Side-chain substitutions in a minibinder against a Bacillus head maturation protease

A methionine opens the target chain, heading a strand that runs beside a largely hydrophobic patch of helices. The target is a ClpP-related head maturation protease from Bacillus, possibly a single domain of it, and the design is a 69-residue minibinder. Nothing here is measured in the laboratory: every structure and every effect comes from computational prediction.

Target: MNIYINSGGGSVFAGIAIYNMIKRHQGYKRVYVDGLAASISSIIALAGDETYIPRNAYYMVHKPWFTVAGNADDLRTHADVLDTVESGMMSIYMENAKEGVTEEQIRQMLTEETWLTGEEASQYFNVRVSDEVAAVACVSDMYKEFKHTPKALTTQQPEDRSAEYMFSF

Starting binder: NNDDDVDLYIDDLLEFLDYLVELIQDNGGGISEEELSEIVDDYVEDYDDEDVIEIVRETAQYLFDQFSQ

Predicted starting complex, target first:
Amino acid sequence: MNIYINSGGGSVFAGIAIYNMIKRHQGYKRVYVDGLAASISSIIALAGDETYIPRNAYYMVHKPWFTVAGNADDLRTHADVLDTVESGMMSIYMENAKEGVTEEQIRQMLTEETWLTGEEASQYFNVRVSDEVAAVACVSDMYKEFKHTPKALTTQQPEDRSAEYMFSF
Amino acid sequence: NNDDDVDLYIDDLLEFLDYLVELIQDNGGGISEEELSEIVDDYVEDYDDEDVIEIVRETAQYLFDQFSQ
């Protein structure tokens, strides 16, 4: 199974479900980050047997978040859900962390909204750095064939598009 | 060994699943399990790998069970 990621994230529950389904799949799994693996996509990236991040691609981790309005009980309930989601994300990050990386280091990265290059991500997580130019070019051509919604993902370098892909859930 | 069998595009799948969650949570009554099945069948129509199709179906059913209340 080949898995291609160029995403700012999405629904945390959808992303965790995808992660678990990929992990359960019996075939060998290769993950290719093409420009961005952010938020829940950074979790999905860790589901493979091998994960490749180009030097010019980004891996971003942050705390899960909702937009919610309600009374105090509603707000407390959503806060508890966010804490449960964060604990699940931490379990996955720690399972895929390099030796010597601590839970406190990763929690601090989530709290600060940490952006890592492919090379920096390989220092904290069990991922591999790949070449910048070849990986980006391949992905752009493939997206044209599949009629993906964001045309920017098929025709542009990610340098000016990172802010556009950071739209929240 | 089986790397040629399946290509999975996470941005496309997450976009589809986000759309699906919006339909399930719609205050106008959401969708039925039959409507869910039709939407998922349309999405997976172009896939020829049973494992990918199963992944999408199980994920969709999981989301329906979580958000259909």
């Amino acid at each position: 199974m080949n898995i291609y990621i160029n995403s700012g994230g999405g629904s945390v529950f959808a992303g965790i479900a995808i992660y678990n389904m990929i992990k359960r799949h019996q075939g060998y799994k290769r993950v290719y980050v093409d420009g961005l693996a952010a938020s829940i996509s950074s979790i999905i990236a860790l589901a493979g047997d091998e994960t490749y991040i180009p030097r010019n691609a980004y891996y971003m981790v942050h705390k899960p978040w909702f937009t919610v309005a309600g009374n105090a009980d509603d707000l407390r309930t959503h806060a508890d859900v966010l804490d449960t989601v964060e604990s699940g994300m931490m379990s996955i990050y720690m399972e895929n962390a390099k030796e010597g990386v601590t839970e406190e280091q990763i929690r601090q990265m989530l709290t600060e909204e940490t952006w890592l290059t492919g090379e920096e991500a390989s220092q904290y997580f069990n991922v591999r750095v790949s070449d910048e130019v070849a990986a980006v070019a391949c992905v752009s051509d493939m997206y044209k064939e599949f009629k993906h919604t964001p045309k920017a993902l098929t025709t542009q370098q990610p340098e000016d598009r990172s802010a556009e892909y950071m739209f929240s859930f | 060994n089986n790397d040629d069998d399946v290509d999975l595009y996470i941005d496309d799948l997450l976009e589809f699943l986000d759309y699906l969650v919006e339909l399930i949570q719609d205050n106008g009554g959401g969708i039925s399990e039959e409507e869910l099945s039709e939407i998922v069948d349309d999405y997976v129509e172009d896939y020829d790998d049973e494992d990918v199709i199963e992944i999408v179906r199980e994920t969709a059913q999981y989301l329906f069970d979580q958000f259909s209340q």

At the start, the binder's N-terminal loop and short strand pair with the target strand through backbone hydrogen bonds to Asn2 and Tyr4. The binder's first helix lies against target Ala14, Ile18 and Ile44, and its third against target Phe13, Ala17 and Met21. All substitutions are in the binder, and the residues they contact are the target's. Each variant is built on and compared with the reference, the best design up to that point.

Valine 6 to proline with aspartate 11 to glutamate gives a predicted gain. Pro6 preserves the packing on target Met1 and the backbone bond to target Asn2, while Glu11 only grazes the target. The pose shifts, and binder Asn1 and Asn2 gain hydrogen bonds to target Tyr32 and Asn2, respectively. Proline may stiffen the loop, though its effect is not isolated. Both substitutions enter the reference.

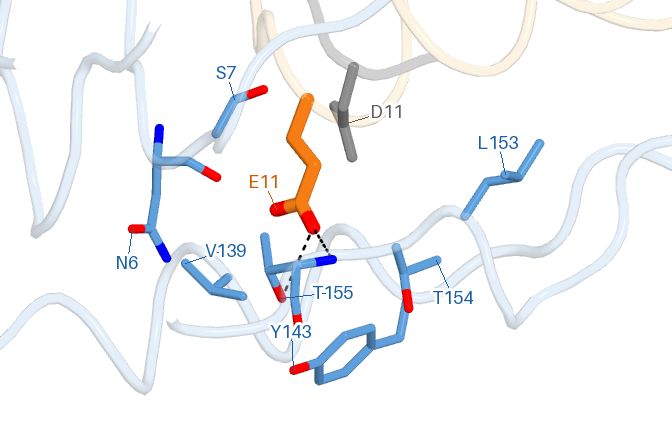
Aspartate 11 to glutamate near target Asn6 and Ser7, with the old side chain in gray, the new one in orange and target residues in blue. In every panel, a dashed line is a polar contact in that particular model; the discussion ignores those that don't recur across predictions.

Glutamate 11 to leucine with isoleucine 55 to valine ranks far worse. Leu11 settles against target Ser7, a polar partner for a hydrocarbon side chain. The shorter Val55 still reaches target His25 but loses Met1. Either change could be responsible.

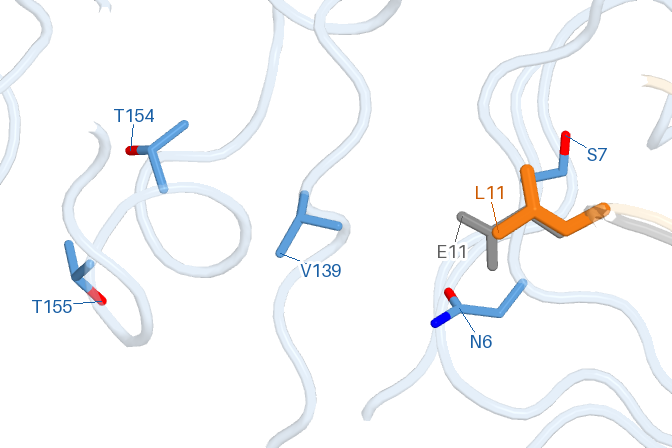
Glutamate 11 to leucine, beside target Asn6 and Ser7.

Combining asparagine 1 to phenylalanine, aspartate 5 to glutamine and aspartate 18 to leucine produces a large predicted loss. Phe1 leaves target Tyr32, Gln5 trades a salt bridge with Arg30 for a hydrogen bond to the Met1 backbone, and Leu18 cannot hydrogen-bond through its side chain to Ser11. Binder Asn2 and Asp7 also lose their bonds to target Asn2, so the cost may be spread over several polar links.

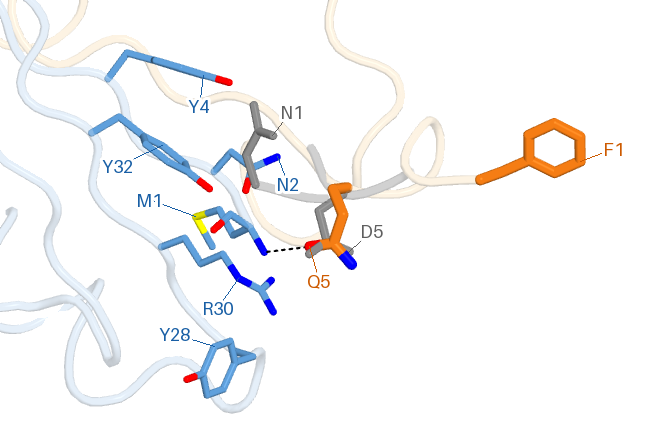
Aspartate 5 to glutamine and asparagine 1 to phenylalanine, with target Met1, Asn2, Arg30 and Tyr32.

With valine 21 to isoleucine, predicted affinity increases. Valine at this first-helix position has no lasting contact, whereas isoleucine just reaches target Ser11 and Ala14. The extra carbon probably extends the hydrophobic face of the helix. Ile21 joins the reference.

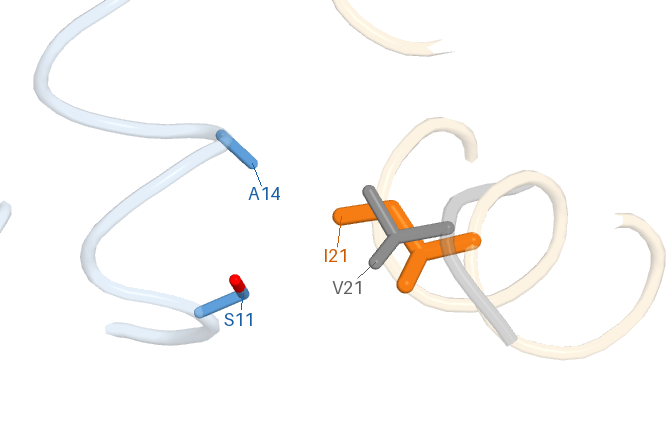
Valine 21 to isoleucine, next to target Ser11 and Ala14.

Leucine 8 to glutamate is expected to make a much weaker binder. From the binder strand, Leu8 nestles against target Met1, Ile3 and Ile22. Glutamate keeps the backbone bonds to target Asn2 and Tyr4 but none of that packing, and the loop slips along the target strand. A carboxylate is presumably too costly to bury among these nonpolar side chains.

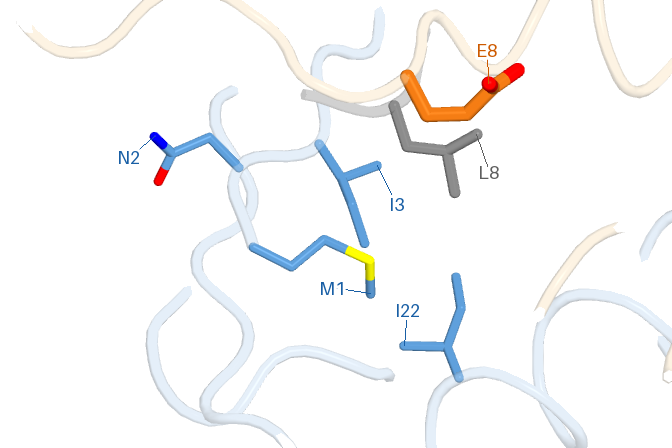
Leucine 8 to glutamate, among target Met1, Asn2, Ile3 and Ile22.

Leucine 8 to aspartate ranks worse. Asp8 loses both the packing and the backbone pairing, and only brushes target Asn6 in a shifted pose. Binder Tyr9 picks up target Asn2 and Ile3, which may explain why the loss is smaller than with glutamate.

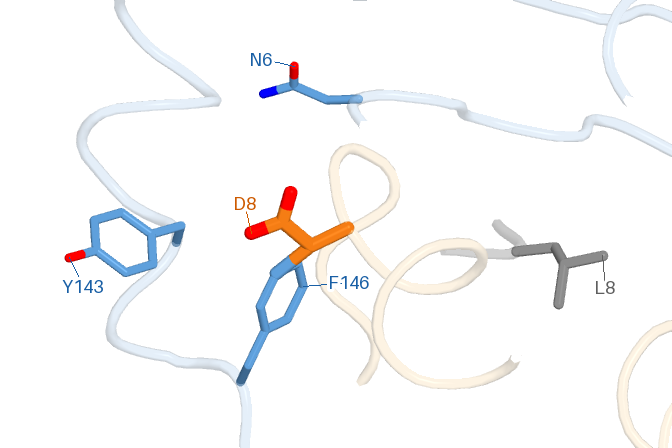
Leucine 8 to aspartate near target Asn6, Tyr143 and Phe146, with the old binder laid onto the new pose.

Glutamate 11 to isoleucine with leucine 63 to valine leaves the ranking about the same. Ile11 sits loosely by target Asn6 and Ser7. Val63 withdraws from target Phe13 and Ala17, while binder Thr59 gains packing on Met21, perhaps in compensation. Position 11 evidently can accept a hydrophobic residue, but the reference stays as it is.

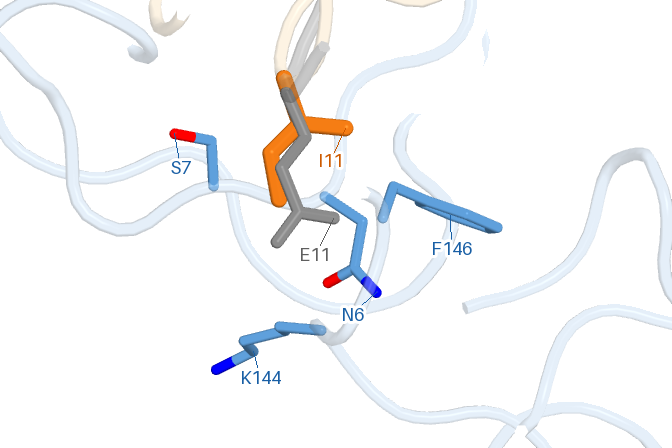
Glutamate 11 to isoleucine near target Asn6 and Ser7, with the old binder laid onto the new pose.

The predicted effect of asparagine 2 to serine is neutral, and it is not retained. Ser2 gives up the backbone hydrogen bond to target Asn2, suggesting that this link near the binder's terminus contributes little.

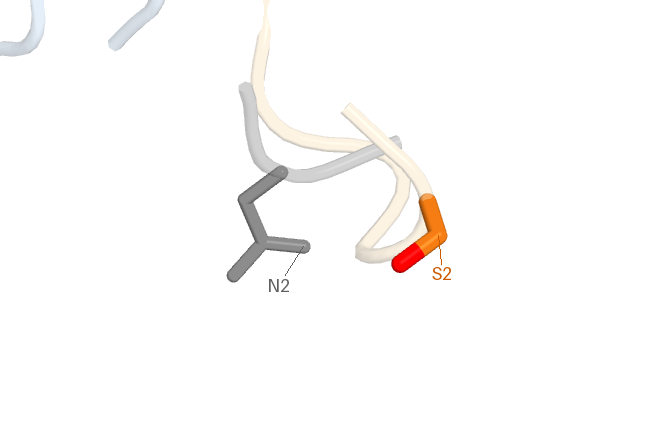
Asparagine 2 to serine, with the old binder laid onto the new pose and no target residue close enough to draw.

Predicted affinity decreases sharply for leucine 13 to alanine with phenylalanine 67 to serine. Ala13 hardly reaches target Ile18, which binder Leu14 also lets go, and Ser67 loses the aromatic packing on target Phe13. Removing hydrophobic bulk from both helices is the likely cause, though the shares cannot be separated.

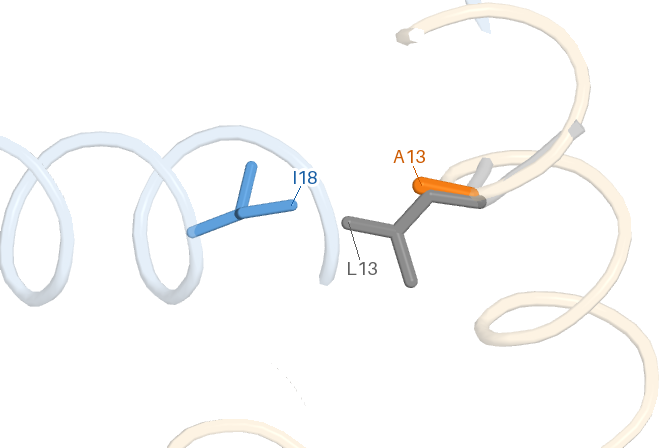
Leucine 13 to alanine, opposite target Ile18.

Leucine 13 to tryptophan with tyrosine 62 to lysine gives a predicted loss. Trp13 still rests on target Ile18, but Lys62 abandons Ala17 and Met21 and brings a positive charge close to Arg24. Binder Ile10 and Leu63 lose packing on target Tyr4 and Ala14, respectively. Charge repulsion and the bulk of tryptophan are both plausible causes.

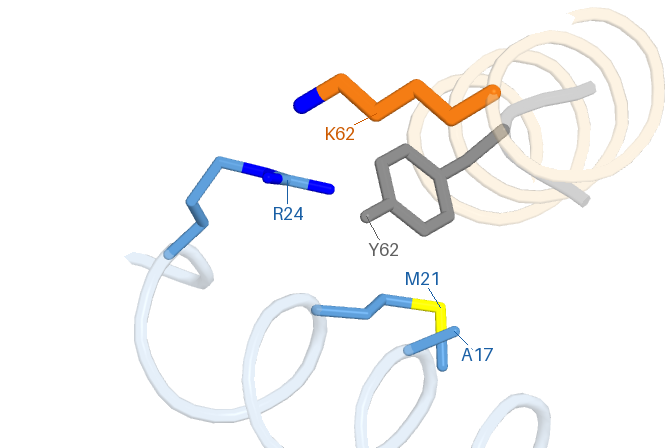
Tyrosine 62 to lysine, with target Ala17, Met21 and Arg24.

Aspartate 18 to threonine with aspartate 42 to arginine ranks better. Thr18 keeps the hydrogen bond to the target Ser11 backbone and packs against that residue without carrying a charge. Binder Ile21 now lies on target Phe13 and Ala14, although binder Leu14 and Leu17 lose some packing. Arg42, in the second helix, has no lasting target contact, so any contribution from it is probably indirect. Both are carried into the reference.

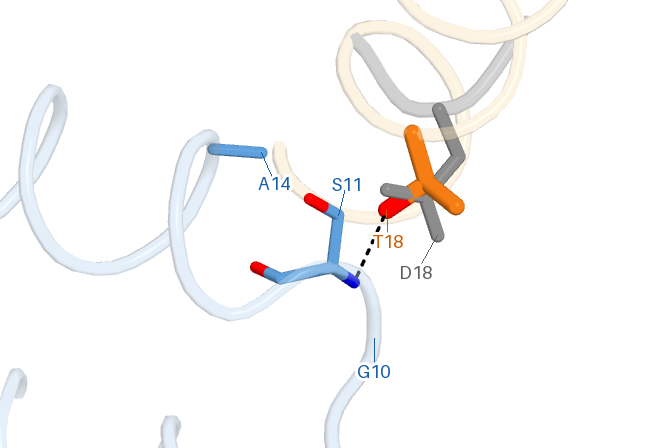
Aspartate 18 to threonine, beside target Gly10, Ser11 and Ala14.

For leucine 8 to glutamine with phenylalanine 67 to alanine, the predicted effect is strongly negative. The variant has no reliable pose, so its contacts cannot be read. The replaced side chains cover target Met1, Ile3 and Ile22 at one end of the site and Phe13 at the other, and losing both may leave too little to position the binder.

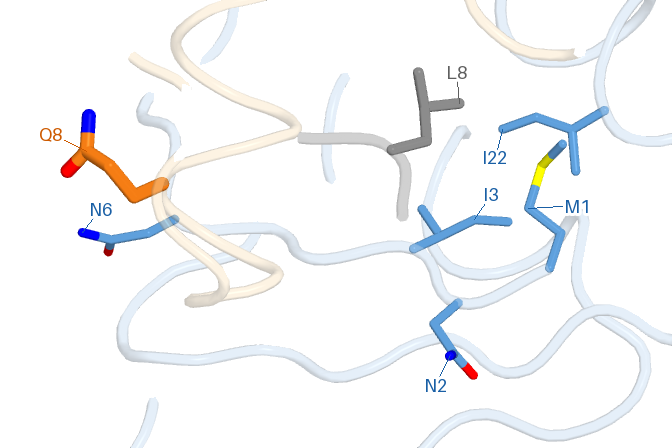
Leucine 8 to glutamine near target Met1, Ile3 and Ile22, with the variant laid onto the earlier design's pose.

Aspartate 5 to glutamate with leucine 8 to glutamate ranks far worse. Glu5 only skims target Asn2. Glu8 again keeps its backbone bonds without the hydrophobic packing, and binder Pro6 moves from target Met1 to Tyr4. The result resembles that of Glu8 alone, with no sign of rescue from position 5.

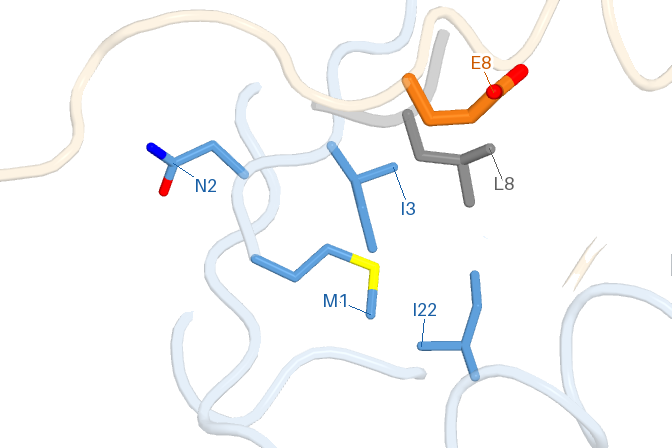
Leucine 8 to glutamate, facing target Met1, Asn2, Ile3 and Ile22.

Threonine 59 to tryptophan lowers predicted affinity. Threonine, in the third helix, touches target Ala17 and Met21, while the indole reaches Ile18, Met21 and Ile22. The pose shifts, pulling binder Leu8 off target Ile3 and Ile22 and binder Ile10 off Tyr4. The large ring appears to win its contacts by displacing more useful ones.

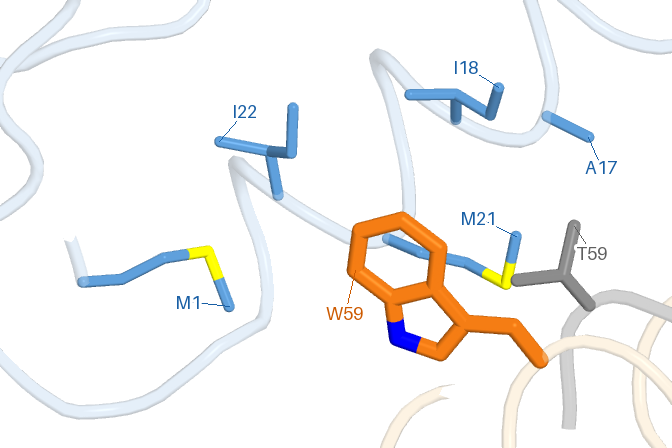
Threonine 59 to tryptophan, with target Ala17, Ile18, Met21 and Ile22.

Aspartate 5 to glutamine with leucine 8 to valine is expected to give a weaker binder. Gln5 hydrogen-bonds to the target Met1 backbone. In a shifted pose, Val8 retains the strand pairing and Met1 but falls short of Ile3 and Ile22. This suggests that position 8 needs reach as well as hydrophobicity, though Gln5 may share the cost.

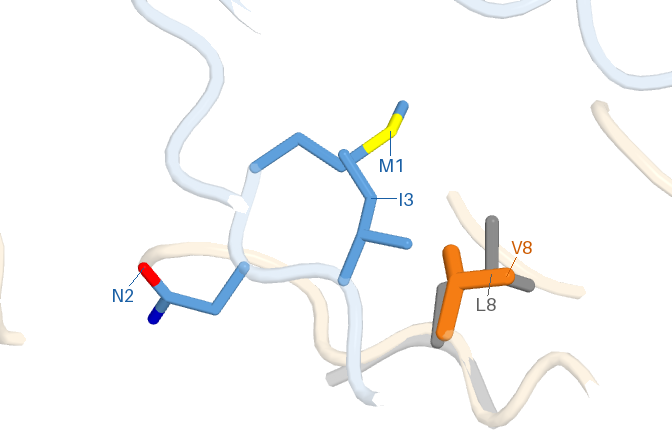
Leucine 8 to valine near target Met1, Asn2 and Ile3, with the old binder laid onto the new pose.

Glutamate 11 to proline ranks worse. Pro11 packs on target Asn6, where glutamate only grazes Asn6 and Ser7, so the contacts do not explain the loss. Proline may constrain the backbone unfavorably near the start of the first helix.

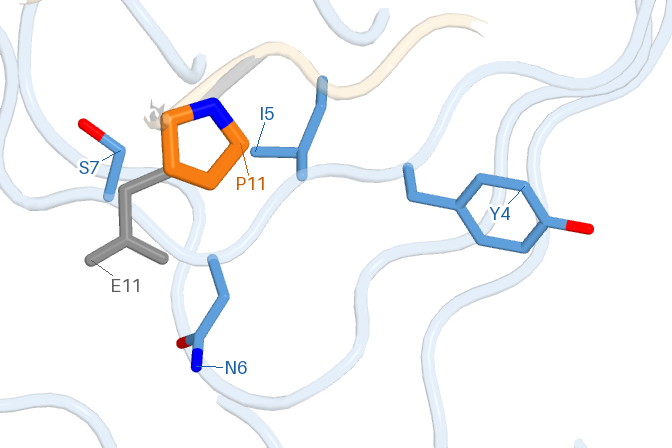
Glutamate 11 to proline, alongside target Tyr4, Ile5, Asn6 and Ser7.

Aspartate 5 to valine with leucine 8 to lysine brings a large predicted loss. Val5 lies loosely along the target strand, Lys8 holds no lasting contact, and binder Pro6 and Asp7 lose their hydrogen bonds to target Asn2 as the pose shifts. Although Val5 may contribute, a positive charge seems no better suited to Leu8's hydrophobic site than a negative one.

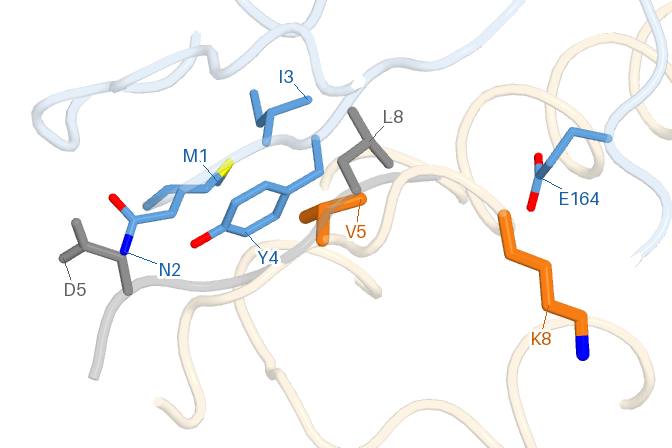
Leucine 8 to lysine and aspartate 5 to valine near target Met1, Asn2, Ile3 and Tyr4, with the old binder laid onto the new pose.

The predicted effect of leucine 63 to methionine is negative. Both side chains pack on target Ala14 and Ala17, so the contacts offer no explanation. The more flexible methionine may simply be costlier to hold in place.

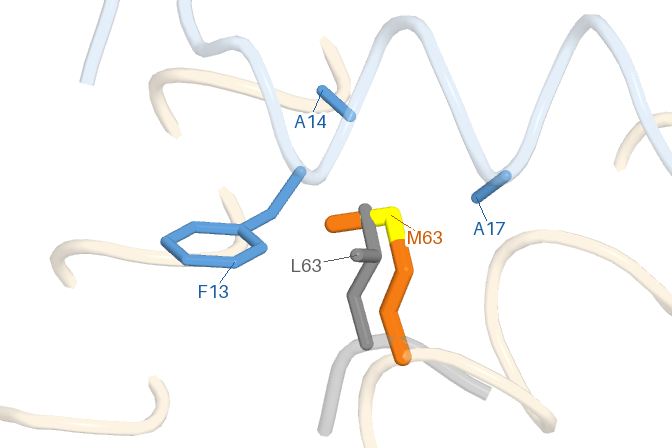
Leucine 63 to methionine, with target Phe13, Ala14 and Ala17.

Asparagine 1 to proline, isoleucine 55 to leucine and tyrosine 62 to aspartate together give a predicted gain. Pro1 exchanges a hydrogen bond to target Tyr4 for packing on Tyr32, and Leu55 moves from target Met1 to Met21 and His25. Asp62 gives up target Ala17 and sits at the fringe of Arg24, where its charge is complementary. Binder Asp5 and Leu13 gain packing on target Met1 and Met21, respectively. No one substitution can be credited, and all are kept.

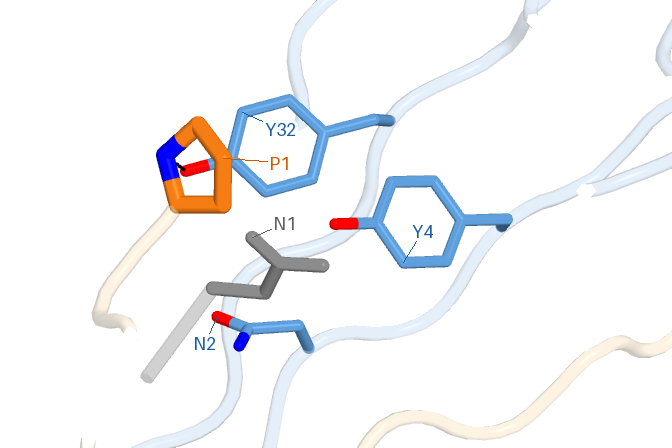
Asparagine 1 to proline, with target Asn2, Tyr4 and Tyr32.

This last variant is the best design overall, ranking far better than the start with a confidently predicted interface. It differs from the start by Pro1, Pro6, Glu11, Thr18, Ile21, Arg42, Leu55 and Asp62.

Final binder: PNDDDPDLYIEDLLEFLTYLIELIQDNGGGISEEELSEIVDRYVEDYDDEDVIELVRETAQDLFDQFSQ

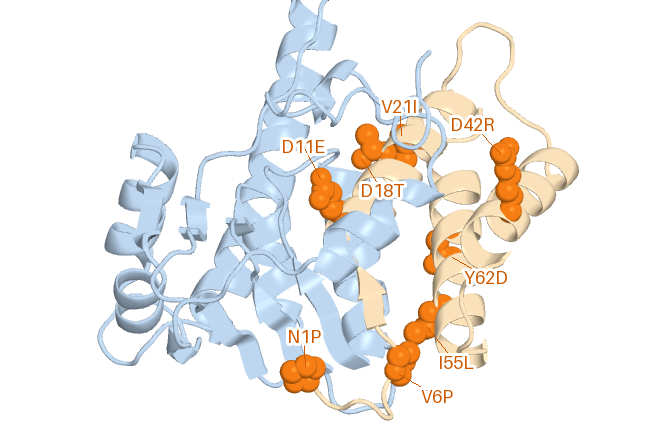
The final complex, with the target in pale blue, the binder in pale orange and side chains that differ from the start as orange spheres.

The predictions favor a binder that pairs with the target strand at Asn2 and Tyr4 and covers the adjoining hydrophobic surface. Binder position 8 has the clearest preference: leucine spans target Met1, Ile3, Met21 and Ile22, and every variant with a charged, polar or shorter residue there ranks worse. Binder Ile10, Leu13, Leu14 and Leu17 extend this cover over target Ile5, Ile18, Ile40 and Ile44. Isoleucine is favored over valine at binder position 21, by target Phe13 and Ala14, and leucine over methionine at 63. Binder Leu55 on target Met21 and Phe67 on target Phe13 complete the packing, although neither is tested alone.

Around this core, the better-ranked designs have prolines at binder positions 1 and 6, aspartate at 5 near target Arg30, a small hydrogen-bonding side chain at 18 for the target Ser11 backbone, and aspartate at 62 near target Arg24. The predictions argue against tryptophan at 59 and proline at 11 and, less directly, against a positive charge facing target Arg24 or shrinking the side chains at binder positions 13 and 67 together.